Antibody Fv variants against a BON domain-containing protein

An arginine on a loop just beyond a helix was the most distinctive residue of this site. It offered a binder a positive charge to pair with, a long side chain to lie against, and backbone groups for hydrogen bonding. It belonged to the target, a BON domain-containing protein from Actinomycetes, and the binder was an antibody Fv.

Target sequence: MERYEITVDSPVGPLALEALEGFEVVEISGGHSRLVGSVIDQAAFHGMLNRLHDLRLEIVEIHRMDDT

Starting design: VH: EVQLLESGGGLVQPGGSLRLSCAASGFTIGSYTMSWVRQAPGKGLEWVSSIRYYSGKTYYADSVKGRFTISRDNSKNTLYLQMNSLRAEDTAVYYCARIGPPDSEEAGALVVWGQGTTVTVSS VL: QAVLTQPASLSASPGASASLTCTLRSGINVGWHGIYWYQQKPGSPPQYLLRYLSDSLKQQGSGVPSRFSGSKDASANAGILLISGLQSEDEADYYCMIAGAKGDVFGGGTKLTVL

Modelled complex:
Amino acid sequence: MERYEITVDSPVGPLALEALEGFEVVEISGGHSRLVGSVIDQAAFHGMLNRLHDLRLEIVEIHRMDDT
Amino acid sequence: EVQLLESGGGLVQPGGSLRLSCAASGFTIGSYTMSWVRQAPGKGLEWVSSIRYYSGKTYYADSVKGRFTISRDNSKNTLYLQMNSLRAEDTAVYYCARIGPPDSEEAGALVVWGQGTTVTVSS
Amino acid sequence: QAVLTQPASLSASPGASASLTCTLRSGINVGWHGIYWYQQKPGSPPQYLLRYLSDSLKQQGSGVPSRFSGSKDASANAGILLISGLQSEDEADYYCMIAGAKGDVFGGGTKLTVL
């Protein structure tokens, strides 16, 4: 299981957060949202990318975080 | 109250150019992602191009890349589609549409549509 | 191969149900895509009906009757639009759509006839 920090180019609402199971909004600023959460494996990661695109959320930055 | 009104369609020869306009009322066009969707006579819907809110980043279907340019003029509250090097297969009704913003209940959907403007590419 | 495949036509009787399918091509998992549905009547622009990702992540368009509903058939890799209690006004073309990284993709459309 890997943790990610993802910045998207839009303010996210409840529908987007429900679609991104396991992620929380930690900041909304300047028309961008910063999300933190975990995915189980690479297949789950690709599924999450598809859900982001389905809601028209573009990734601006993505950082893999250490599990400490 | 929220409306989209397309214009600029017409008859044009292959290789010609047209500029389509989509006038928005009841909302600020720069606050929404906007799309052009076309429909050839007797055929289905085909996405053509989109321009994102905030950044103004543009996206194009492969069939139109390098020939069409989407843009907006926020001072005129108008979306444009510049169509160059037109081909017979570009003959269609062209719709503009507003996409539901991602912080809304209709996020991602093509919710508000104009009436369409007809482009015919023929000799 | 088309990304989204819809049957060209479907007929059903008033008061019956119609099940419209939208099949994704092999290699694209229906479970990870919200399926958007649009209705189009002759001479009019399309109208948004609903989006279905899952039972917990679905959304009905404003003013769209509850007799329109979405689902998925994972074994067929397909999105489903169910129209129950068919009325003559439901006679229209129906398009499915996914919003993807390569832009929006529409199915070819299904002409629904209510006889």

All structures and binding effects described here were predicted by computation, and none was measured. Residues were numbered sequentially along each chain, not by an antibody scheme.

In the starting model, that arginine, target R56, rested against heavy-chain I99 and formed a salt bridge with light-chain D104. Heavy-chain R52, K57 and Y59 gathered around target E58, with R52 also reaching target D9. The light chain met the helical part of the site, including target E18, A19, N50, R51 and D54. Each new design was compared with the best so far, called the working design, which at first was the starting sequence.

1. Were the binder to take on heavy-chain I99D, the predicted result would be a loss of binding. The isoleucine, in CDR-H3, had lain against target R56. An aspartate might seem a natural partner for an arginine, but this design could not be placed with confidence, so no new contact could be assigned. Nonpolar contact with the arginine probably suited this position better than a short, charged side chain did, and I99 stayed.

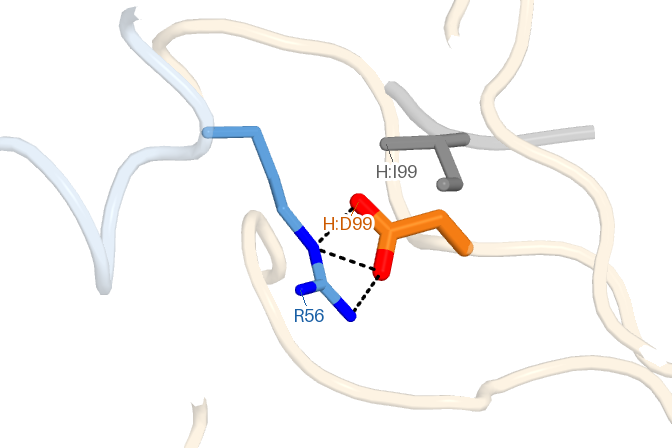
Heavy-chain I99D beside target R56, with the old side chain in gray, the new one in orange and the target in blue. The close-ups each come from a single predicted structure, whose polar contacts are dashed; the text counts only contacts that most of the models share.

2. Following heavy-chain P102N, the modelled complex showed impaired binding. This CDR-H3 proline had sat against target S10 and L57, linking two loop segments of the site. The asparagine design gave no reliable bound arrangement. Proline supplies a compact nonpolar ring and restricts the backbone, and losing either property could have mattered. The swap was dropped.

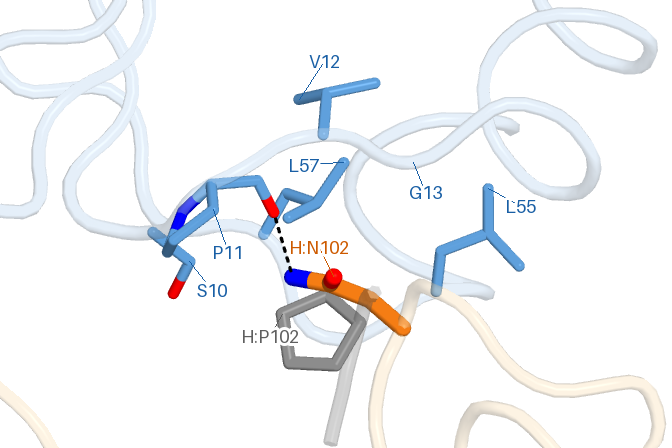
Heavy-chain P102N with target S10, P11, V12, G13, L55 and L57.

3. For the heavy-chain T33I variant, the predicted affinity improved. The threonine, in CDR-H1, had made no lasting contact with the target, whereas the isoleucine reached target R56. Both residues branch at the beta carbon, but isoleucine is longer and has no hydroxyl, so the gain likely came from added nonpolar surface against the arginine. This became the working design.

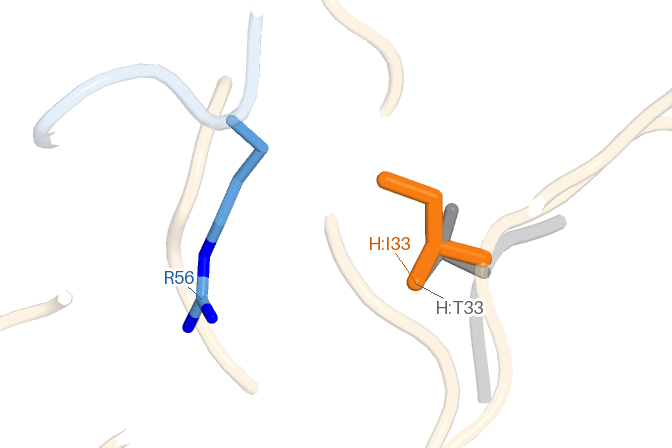
Heavy-chain T33I beside target R56.

4. Were heavy-chain A107G added, the expected result would be an improvement in binding. Alanine and glycine alike only grazed target L55 from this CDR-H3 position, and the differences lay elsewhere. Heavy-chain D103 gained a hydrogen bond to the backbone of target G13, and the backbone of light-chain W32 gained one to target N50. Glycine allows backbone angles that alanine disfavors, which may have let the loop settle more closely. The swap was carried forward with T33I.

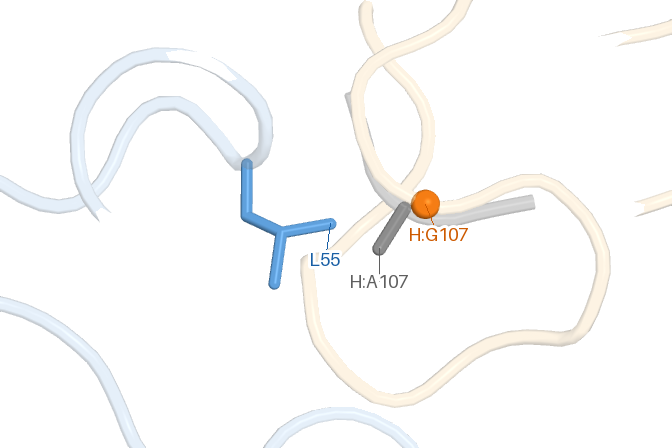
Heavy-chain A107G near target L55.

5. Following heavy-chain Y53G and light-chain H33R together, the complex showed improved binding in the prediction. In CDR-L1, the histidine had scarcely reached target D54, while the arginine formed a salt bridge with it and lay along target N50. In CDR-H2, glycine gave up the tyrosine's hydrogen bond and packing with target S10, but neighboring heavy-chain Y54 now rested on both target P11 and G31. The new charge pair, the resettled ring or both could have supplied the gain. Both swaps entered the working design.

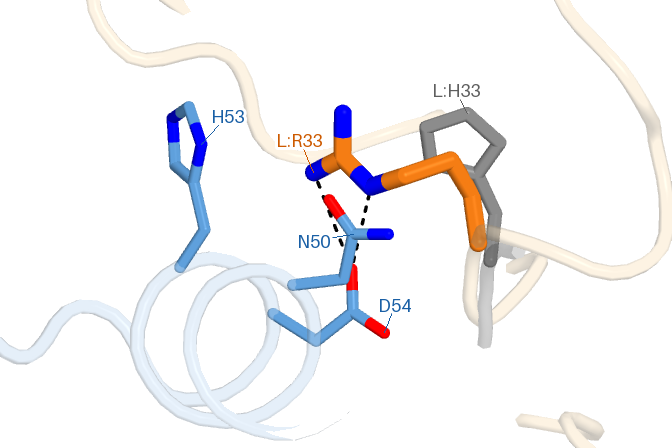
Light-chain H33R with target N50, H53 and D54.

6. For the light-chain A99G variant, the computed affinity held about steady. In the working design this CDR-L3 alanine leaned on target R56, and the glycine only brushed target H53, D54 and R56. Meanwhile the backbone of light-chain G100 gained a hydrogen bond to target R56, and light-chain A101 came against target E58. The gains seemed to offset the lost methyl contact, and the working design kept its alanine.

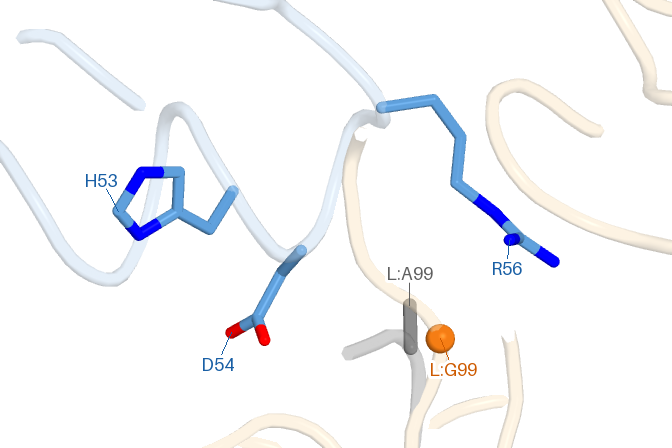
Light-chain A99G with target H53, D54 and R56.

7. Were the binder to take on heavy-chain Y59L and E105R, the predicted result would be a large loss of binding. The CDR-H2 tyrosine had hydrogen-bonded to target E58, which a leucine side chain cannot do. Position 105, in CDR-H3, stayed at the fringe of target L15 with either charge, though nearby heavy-chain D103 lost its bond to the backbone of target G13. The missing hydrogen bonds were plausible causes, but the effects of the two swaps could not be separated. Neither was kept.

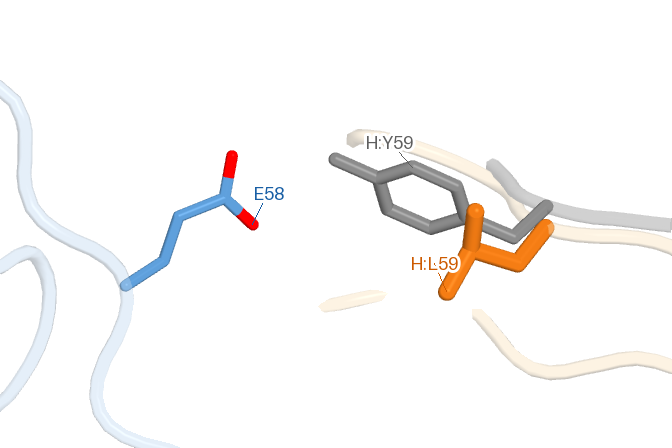
Heavy-chain Y59L beside target E58.

8. Following heavy-chain Y54D, the modelled complex showed severely impaired binding. This CDR-H2 tyrosine had covered target P11 and G31, whereas the aspartate made only glancing contact with target D9, G30, G31 and H32. A proline ring and the exposed backbone of a glycine make good surfaces for an aromatic ring, so lost packing was the likely cause. Placing an acid near target D9 may have added repulsion. The tyrosine stayed.

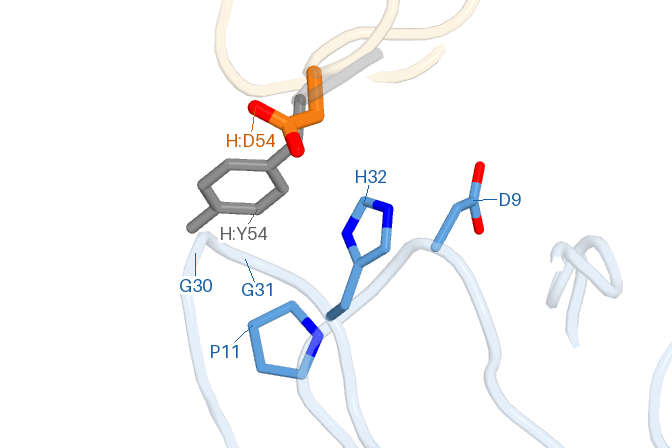
Heavy-chain Y54D with target D9, P11, G30, G31 and H32.

9. For the design with heavy-chain D103H and light-chain R33N, the predicted affinity declined sharply. The aspartate had nestled against target V12, G13 and L15 and hydrogen-bonded to the backbone of target G13, L15 and A16. That stretch led into a helix, whose first turn typically exposes NH groups well suited to a carboxylate. The histidine merely skimmed it. On the light chain, asparagine lost the arginine's hold on target N50 and D54. Light-chain L53 also left target R51, although light-chain A99 gained a backbone hydrogen bond to target H53. Either swap could have been costly, and both were discarded.

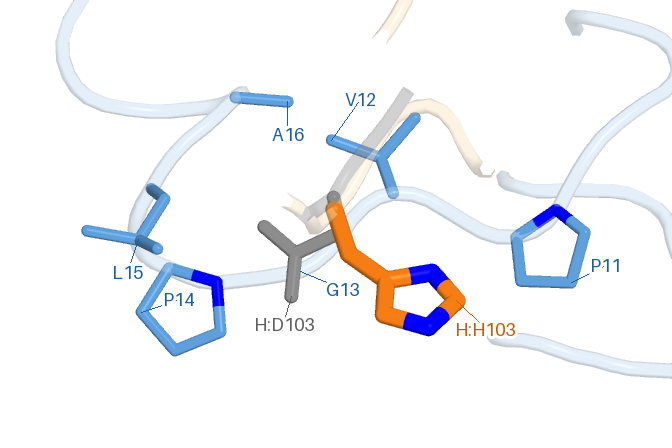
Heavy-chain D103H with the target stretch from P11 to A16.

10. Were heavy-chain P102F and D103Y made together, the expected result would be a steep loss of binding. The phenylalanine kept the proline's contacts with target S10 and L57, added target L55 and R56, and made a backbone-to-backbone hydrogen bond with target G13. The tyrosine, however, lost the aspartate's bonds at the start of the helix. Extra packing apparently could not replace those bonds, though two bulky rings may also have strained CDR-H3. The working design was unchanged.

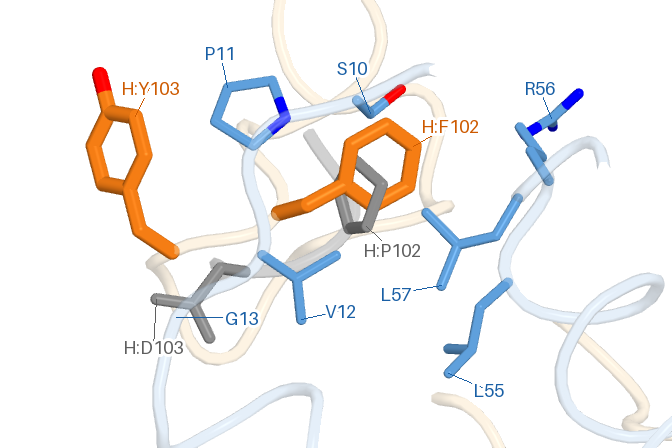
Heavy-chain P102F and D103Y with target S10, P11, V12, G13, L55, R56 and L57.

11. Following light-chain W32N and A99E, the complex showed impaired binding in the prediction. By this stage the CDR-L1 tryptophan only brushed target N50 and D54, and the asparagine made a backbone hydrogen bond to N50. The glutamate lay against target H53 as well as R56. Despite these added contacts, light-chain R33 lost its salt bridge with target D54, which may have accounted for the decline. Which swap disturbed it was unclear, and neither was kept.

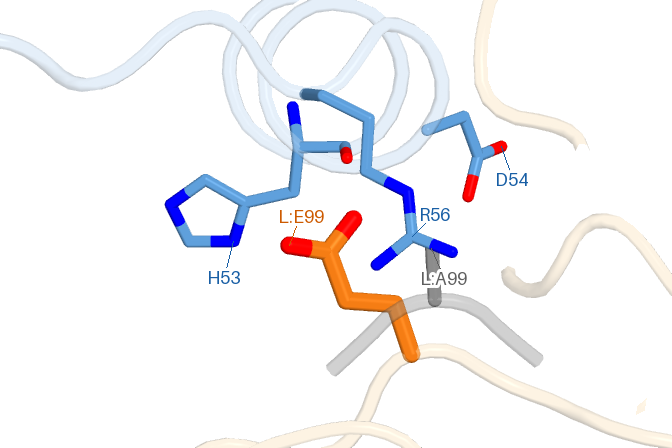
Light-chain A99E with target H53, D54 and R56.

12. For the heavy-chain I33L variant, the computed affinity fell a long way. Leucine hardly reached target R56, where isoleucine had fitted closely. Farther off, heavy-chain D103 lost its hydrogen bonds to the backbone of target G13 and L15, along with its packing on L15. Since leucine and isoleucine differ only in branching, shape seemed to matter here beyond hydrophobicity, perhaps because isoleucine also helped position CDR-H3. The isoleucine was retained.

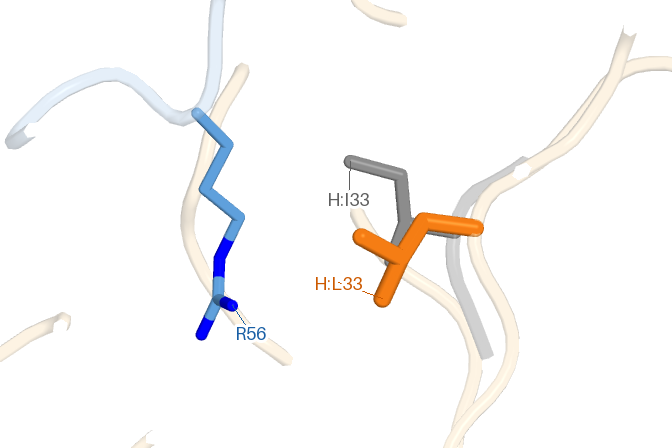
Heavy-chain I33L beside target R56.

13. Were the binder to take on heavy-chain Y54S and Y59W, the predicted result would be much weaker binding. Serine left target P11 and G31 uncovered, and tryptophan came near target E58 without reproducing the tyrosine's hydrogen bond. Heavy-chain R52 shifted its packing from target E58 to D9, and heavy-chain D103 lost its hold on target L15. The pattern suggested a need for a ring at position 54 and a well-placed hydroxyl at 59, although this design did not separate the two. Both tyrosines stayed.

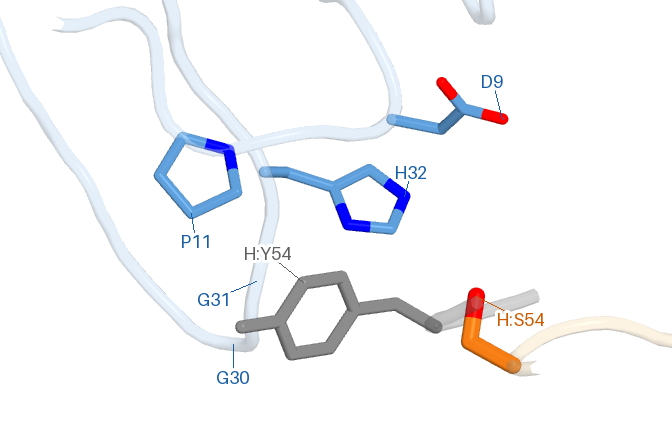
Heavy-chain Y54S with target D9, P11, G30, G31 and H32.

14. Following light-chain R33Q and L57P, the modelled complex showed greatly impaired binding. Glutamine, shorter than arginine and uncharged, lost the packing on target N50 and kept only a faint contact with target D54. In CDR-L2, the leucine had rested on target A19, while the proline just grazed target E18 and may have altered the local backbone. A new backbone hydrogen bond from light-chain A99 to target H53 did not compensate. Both swaps removed contacts with the target's helices, so either could have contributed, and both were set aside.

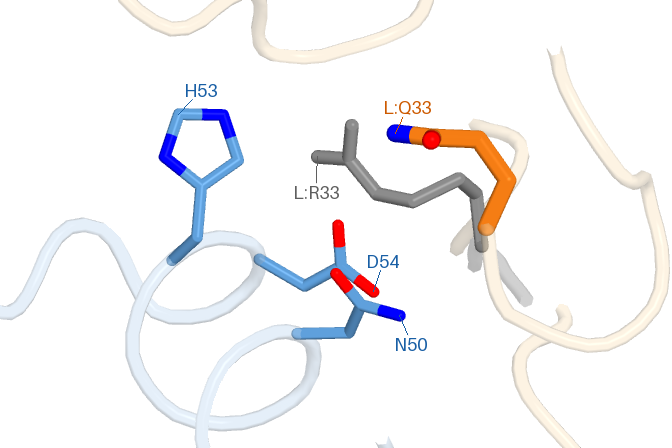
Light-chain R33Q with target N50, H53 and D54.

15. For the design with heavy-chain M34I and Y54G, the predicted affinity declined steeply. Position 34, in CDR-H1, had no stable target contact as either residue. Glycine at 54 removed the ring from target P11 and G31. In addition, heavy-chain P102 came away from target L57, and heavy-chain D103 lost its bonds to the backbone of target G13 and L15. The result agreed with the other replacements of Y54, though an internal effect of M34I could not be excluded. Neither swap was adopted.

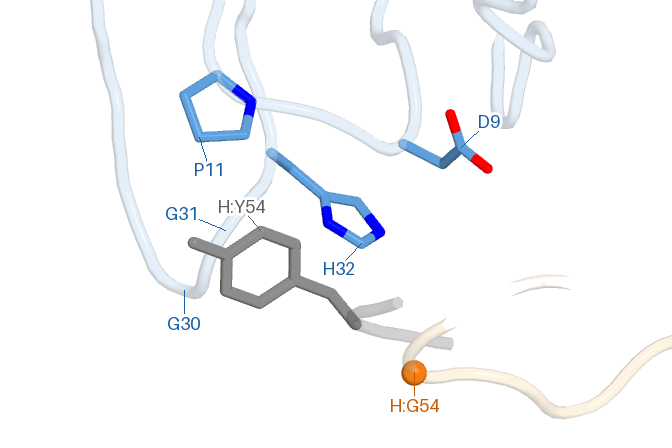
Heavy-chain Y54G with target D9, P11, G30, G31 and H32.

The best overall was design 5, which carried heavy-chain T33I, Y53G and A107G with light-chain H33R. Its predicted binding was far better than that of the start, and its interface was modelled with confidence.

Final design: VH: EVQLLESGGGLVQPGGSLRLSCAASGFTIGSYIMSWVRQAPGKGLEWVSSIRGYSGKTYYADSVKGRFTISRDNSKNTLYLQMNSLRAEDTAVYYCARIGPPDSEEGGALVVWGQGTTVTVSS VL: QAVLTQPASLSASPGASASLTCTLRSGINVGWRGIYWYQQKPGSPPQYLLRYLSDSLKQQGSGVPSRFSGSKDASANAGILLISGLQSEDEADYYCMIAGAKGDVFGGGTKLTVL

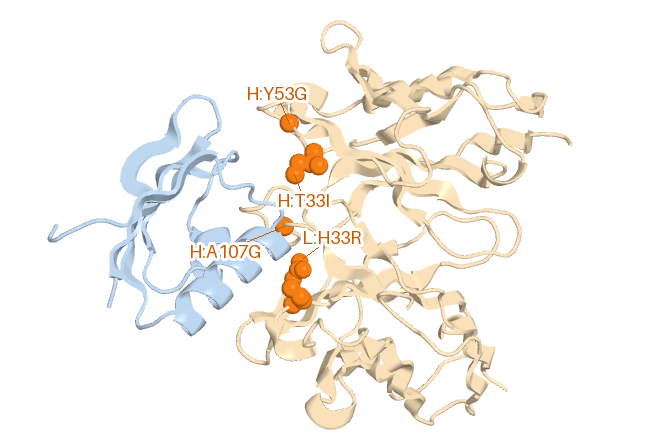
The whole final complex, with the target in pale blue, the binder in pale orange and the side chains that differ from the start as orange spheres.

Taken together, the predictions favored a binder that enclosed target R56, with isoleucines at heavy-chain 33 and 99 for packing and an aspartate at light-chain 104 for the charge. They favored an aromatic ring at heavy-chain 54 over target P11 and G31, a proline at heavy-chain 102 against target S10 and L57, and a glycine at heavy-chain 107. Evidence from paired swaps also pointed to an aspartate at heavy-chain 103 for the backbone of target G13, L15 and A16, a tyrosine at heavy-chain 59 for target E58, and an arginine at light-chain 33 for target D54. The salt bridges from heavy-chain R52 and K57, like that from light-chain D104, were present in both the starting and final models, but those residues were never varied.

The predictions disfavored small or acidic residues in place of heavy-chain Y54, an acid at heavy-chain 99, and even the conservative leucine at heavy-chain 33. Designs with a ring at heavy-chain 103 or a neutral amide at light-chain 33 also fared poorly, each alongside another swap. Overall, the models preferred closely fitting side chains that left the backbone hydrogen bonds and charge pairs intact.